# Substitutions in a nanobody directed at a bacterial nucleotidyltransferase domain

The target was a bacterial polymerase beta nucleotidyltransferase domain-containing protein.

Target sequence: MRYGLPESTVQQICTVLRRYAQVERAILYGSRATGNAKHGSDIDLTLCGGADLSLNVLYKILDDLDELLLPYTIDLSIFNAINDPDLSAQIQRVGVLFYQRAAQPIQGKS

Starting nanobody, numbered sequentially along the chain: EVQLVESGGGLVQPGGSLRLSCAASGFTFSDYSMSWVRQAPGKGLEWIGRISKYSITLYNPSLKSLVTISRDNSKNTLYLQMNSLRAEDTATYYCARGIGFGLRNIPPDAIWGQGTTVTVSS

All structures and changes in binding described here were predicted by computation, and none was measured.

1. Modeling suggested that, upon S52T, the binder roughly retained its affinity for the target. In CDR2, S52 had only grazed target D75, whereas threonine, with its extra methyl group, rested against it. The closer fit brought no evident benefit, and the starting design remained the running best.

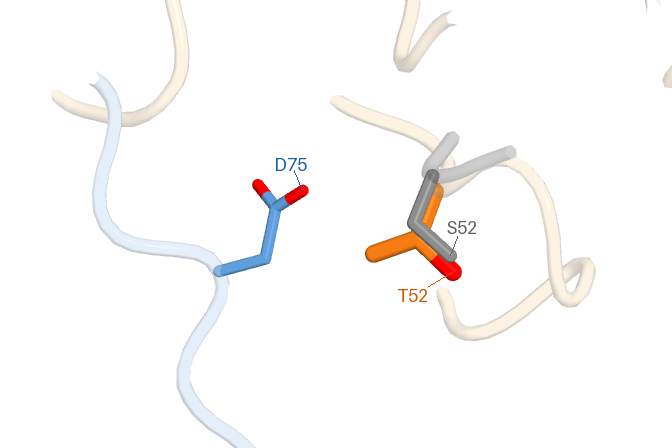
S52T beside target D75, with the old side chain in gray, the new one in orange and the target residue in blue. These views use one predicted model apiece and draw its polar contacts as dashes; the text counts only contacts that most of the models share.

2. The I106L form of the binder was predicted to grip the target more tightly. In CDR3, I106 had made no lasting contact, but L106 formed a main-chain hydrogen bond with the backbone of target L70. Binder R104 and N105 also gained hydrogen bonds to target D66, and N105 another to the backbone of target L65. Leucine may therefore have helped by changing how the loop settled. This mutant became the running best.

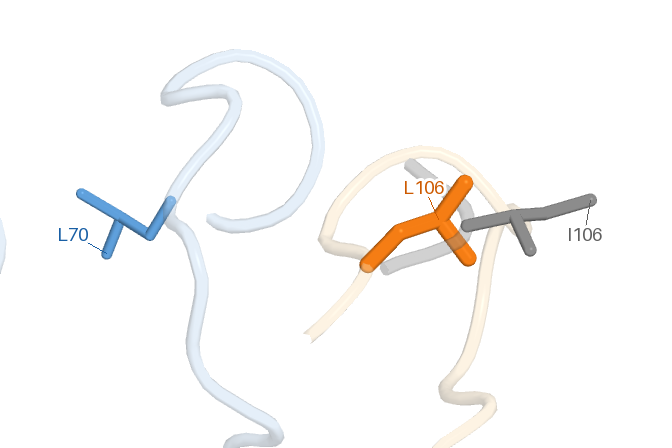
I106L shown with target L70.

3. When the mutant combining M34I and F101Y was set against the running best, its predicted binding was inferior. Position 34, in CDR1, had no stable contact in either form. In CDR3, F101 had lain against target Y59, L62 and D63, and tyrosine kept only the last two. Binder R50, I56 and G98 also lost contacts with target L76, I82 and T73, respectively. Neither substitution could be blamed alone, and the pair was discarded.

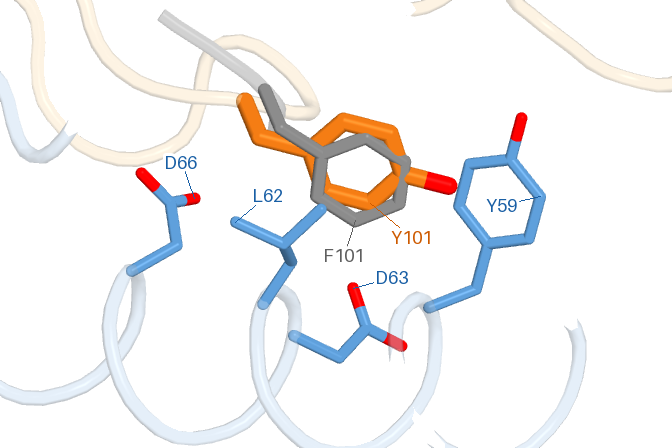
F101Y shown with target Y59, L62, D63 and D66.

4. In the model, S33D appeared to leave the binder far worse at binding the target. The hydroxyl of S33, in CDR1, had hydrogen-bonded to target D42 and D75. Aspartate placed a negative charge beside both carboxylates, and the likely repulsion seemed to outweigh a new salt bridge from binder K53 to target D42. Hydrogen bonds from CDR3 to target L65 and D66 were also lost. Serine was kept.

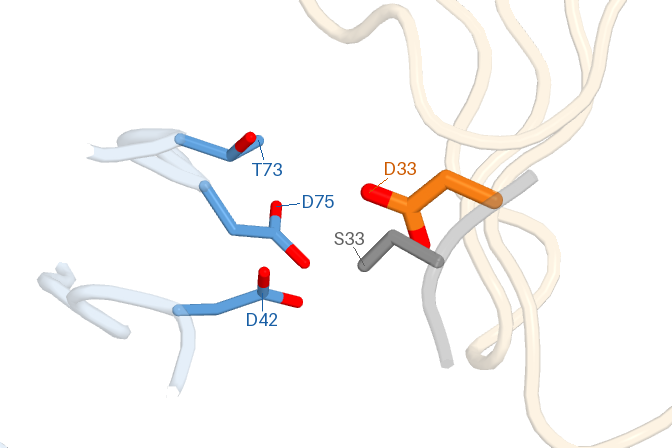
S33D shown with target D42, T73 and D75.

5. Carrying I56W, the binder was severely impaired in predicted binding relative to the running best. In CDR2, I56 had fitted against target S77, I82 and L87. Tryptophan touched only S77, suggesting that its broad, rigid ring could not settle against the two hydrophobic side chains. Binder N105 also lost its hold on target L65 and D66, and the mutant was set aside.

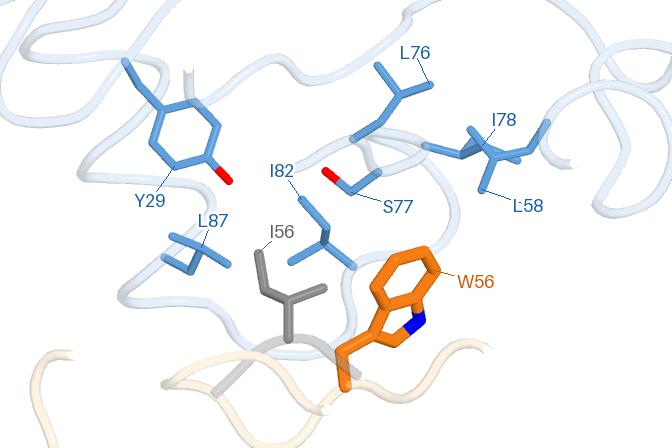
I56W amid target residues including S77, I82 and L87.

6. Y54F, when placed in the running best, shifted computed binding unfavorably. This CDR2 ring still met target Y29, G30 and L87 without its hydroxyl, and now also touched target D44. Elsewhere, binder S52 moved against target D75, but binder R50, G98 and R104 lost contacts with target L76, T73 and L69, respectively. The ring's own contacts did not explain the decline. Tyrosine was retained.

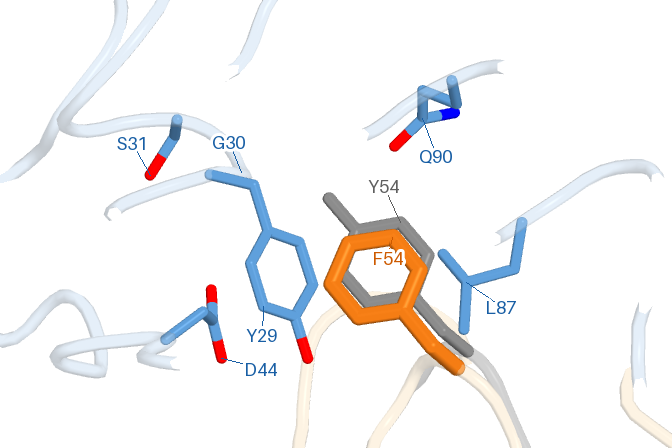
Y54F amid target residues including Y29, G30, D44 and L87.

7. Modeling suggested that, upon R50N and N105W together, the binder lost a great deal of affinity. In CDR2, R50 had formed a salt bridge with target D75 and a hydrogen bond to the backbone of target L76. In CDR3, N105 had hydrogen-bonded to the backbone of target L65, L69 and L70. The mutant could not be placed reliably on the target, so its contacts were unknown. Losing either the positive charge or the compact amide could have been responsible, and neither substitution was kept.

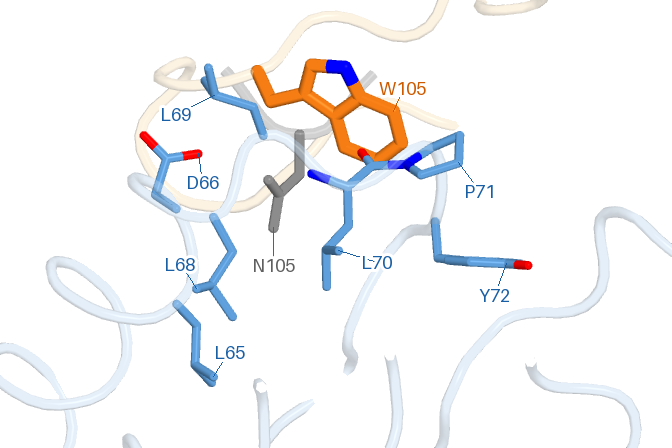
N105W, with the mutant laid onto the earlier design's pose, near target residues including L65, D66, L69 and L70.

8. The S52G form of the binder was expected to grip the target much less tightly. Serine and glycine both merely brushed target D75, but binder S33 lost its hydrogen bond to that aspartate and binder R50 its salt bridge. R50 also exchanged its bond to the backbone of target L76 for one to target I74. Since threonine had been tolerated, the flexibility of glycine may have unsettled CDR2 and its neighbors. The running best was unchanged.

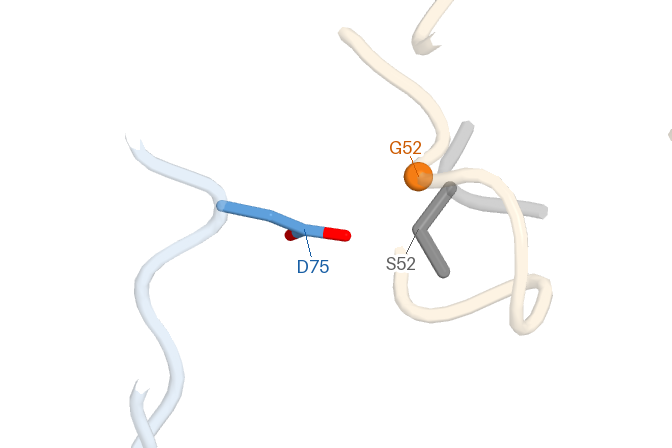
S52G shown with target D75.

9. Set against the running best, the mutant combining F101Y and P107T was superior in predicted binding. This time Y101 preserved the ring's contacts with target Y59, L62 and D63 and added a hydrogen bond to D63, a natural partner for a phenolic hydroxyl. Further along CDR3, T107 lay against target Y72, as proline had. Binder S52 drew closer to target D75, while binder R50 and G98 lost hydrogen bonds to target L76 and T73. The new bond was a plausible contributor, but neither substitution was tested alone. Both were carried forward.

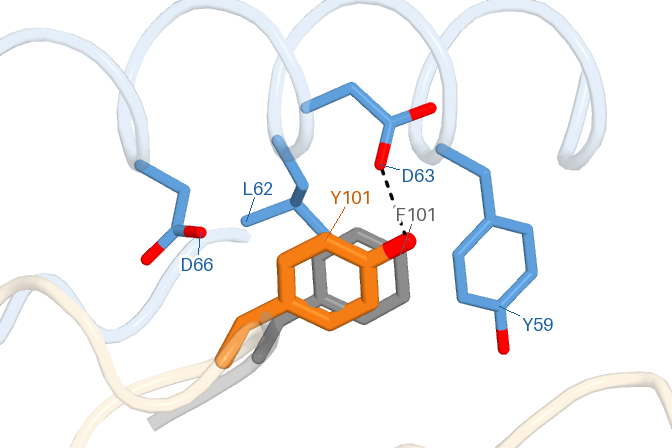
F101Y beside target Y59, L62, D63 and D66.

10. In the model, G100T with Y101L appeared to leave the binder much poorer at binding the target. In CDR3, G100 had scarcely reached target T73, whereas threonine hydrogen-bonded to target D66. Leucine at 101 kept only target L62, giving up target Y59 and D63, and binder R104 and N105 also lost contacts. Removing the aromatic ring and constraining a glycine position were both possible causes. The pair was rejected.

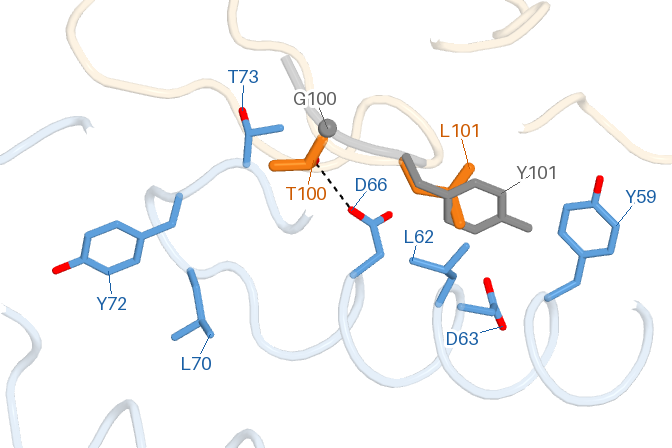
G100T and Y101L amid target residues including Y59, L62, D63, D66 and T73.

11. Carrying N105L, the binder was greatly impaired in modeled binding. The asparagine amide had hydrogen-bonded to the backbone of target L65, L69 and L70, where a helix gives way to a loop. Leucine, similar in size but unable to make such bonds, only skimmed target D66, L70 and Y72. The main-chain bond from binder L106 to target L70 also disappeared, suggesting that the amide anchored this part of CDR3. Asparagine was kept.

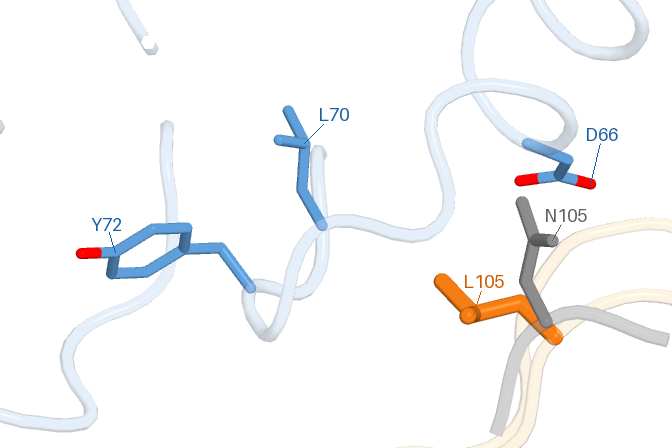
N105L, with the old binder laid onto the new pose, beside target D66, L70 and Y72.

12. R104V, when introduced into the running best, shifted predicted binding sharply for the worse. Valine preserved this CDR3 position's main-chain hydrogen bond and packing with target D66, but no longer reached target L69. Binder N105 lost its bonds to target L65 and L69, although binder T107 gained contact with target P71. The long arginine side chain probably helped to hold the adjacent asparagine in place, and it was retained.

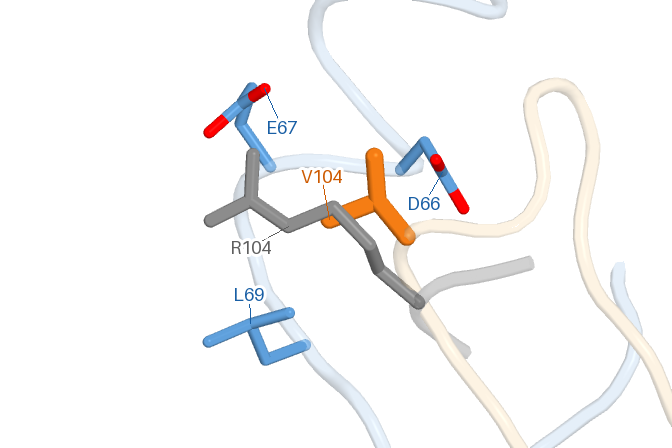
R104V shown with target D66, E67 and L69.

13. Modeling suggested that, upon Y59F, the binder kept about the same affinity. This CDR2 residue hydrogen-bonded through its main chain to the target's own Y59, and phenylalanine did likewise, which would explain why the hydroxyl was dispensable. Binder S33 lost a main-chain bond to target D42, and binder N105 its packing against target L69, without apparent cost. The substitution was not adopted.

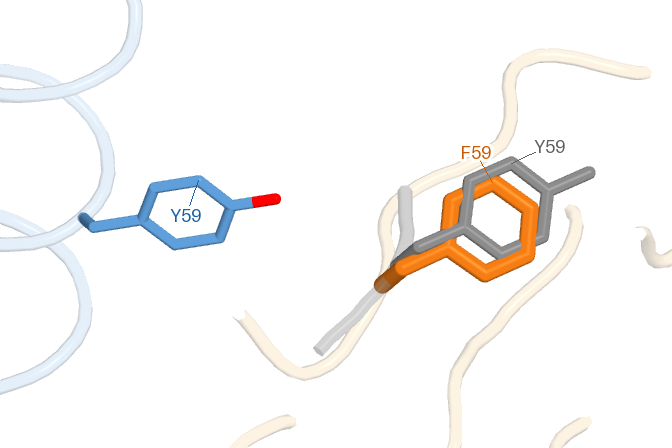
Binder Y59F shown with target Y59.

14. The N105F form of the binder was predicted to hold the target far less tightly. The ring spread across target L70, P71, Y72 and T73, but could not replace the amide's hydrogen bonds to the target backbone. Binder Y101 and L106 also lost their bonds to target D63 and L70. As with leucine, nonpolar contact seemed a poor exchange for polar anchoring, and N105 stayed.

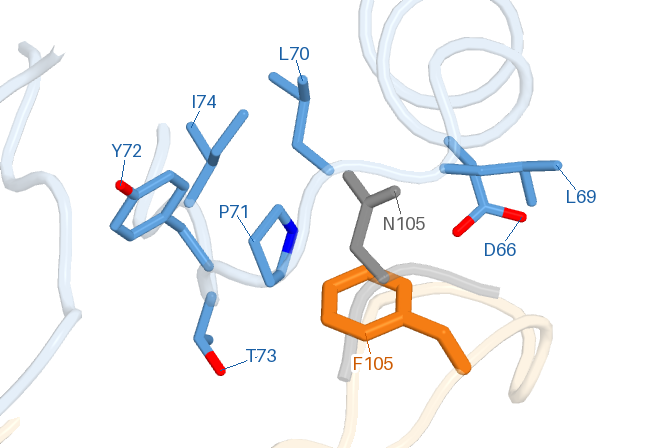
N105F amid target residues including L70, P71, Y72 and T73.

15. When the L106V mutant was compared with the running best, its computed binding was superior. Valine kept the main-chain hydrogen bond to target L70, and the only change in contacts was that binder N105 ceased to rest against target L69. This did not account for the gain, nor did branching near the backbone, which valine shares with the original isoleucine. The mutant became the running best.

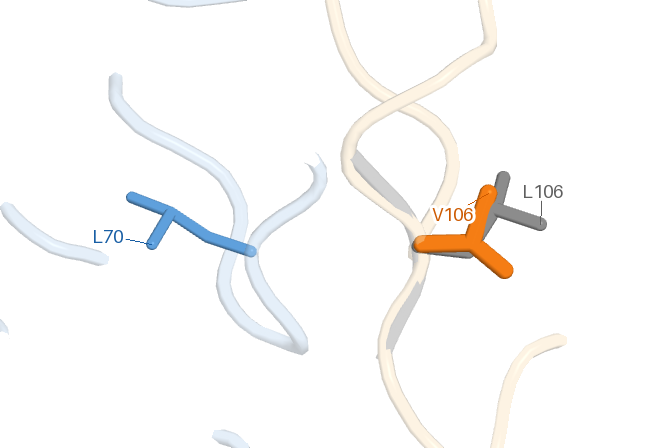
L106V shown with target L70.

16. In the model, S52Q appeared to leave the binder essentially no better or worse at binding the target. Glutamine lay against target D75, as serine by now did, and added a hydrogen bond to the backbone of target L76. Binder Y54 gained contact with target Q90, and binder L58 moved from target L62 to target L58. The cost of ordering a longer side chain may have offset the new bond, and serine was retained.

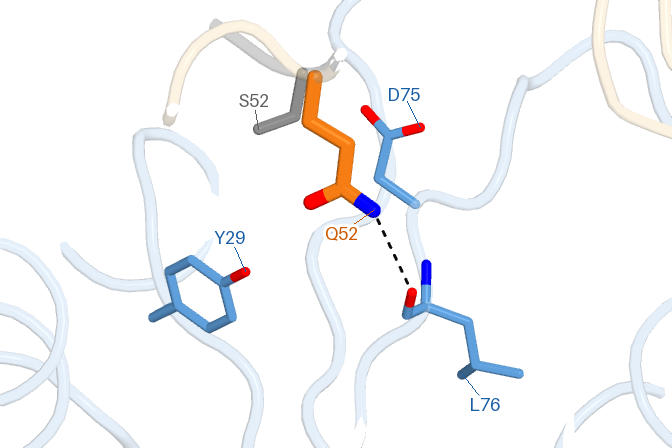
S52Q shown with target Y29, D75 and L76.

The best design overall was mutant 15, which differed from the start by F101Y, I106V and P107T, all in CDR3. It was predicted to bind far better than the starting nanobody, and its interface was modeled with confidence.

Final sequence: EVQLVESGGGLVQPGGSLRLSCAASGFTFSDYSMSWVRQAPGKGLEWIGRISKYSITLYNPSLKSLVTISRDNSKNTLYLQMNSLRAEDTATYYCARGIGYGLRNVTPDAIWGQGTTVTVSS

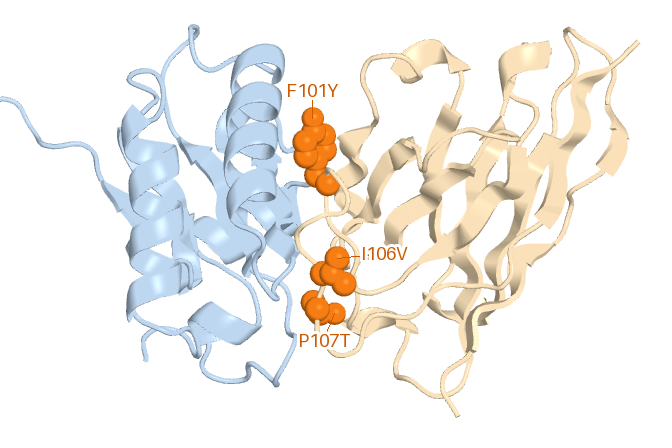
The whole final complex, with the target in pale blue, the binder in pale orange and the side chains changed by F101Y, I106V and P107T as orange spheres.

Taken together, the predictions favored hydrogen-bond donors and positive charges opposite the target's acidic D42, D44 and D75, supplied here by binder S33, R50 and K53. Nearby, they preferred tyrosine at binder position 54 and isoleucine at 56, both against target L87. Binder position 52 accepted serine, threonine or glutamine, and position 59 either tyrosine or phenylalanine.

In CDR3, the predictions favored a small amide at 105 to bond with the target backbone, a long arginine at 104 across target D66 and L69, and valine at 106 beside target L70. Tyrosine at 101, against the target helix bearing Y59, L62 and D63, was favored in combination with threonine at 107. The single changes to the binder that they most strongly disfavored were a negative charge at 33, glycine at 52, bulky tryptophan at 56, short valine at 104 and a hydrophobic side chain at 105.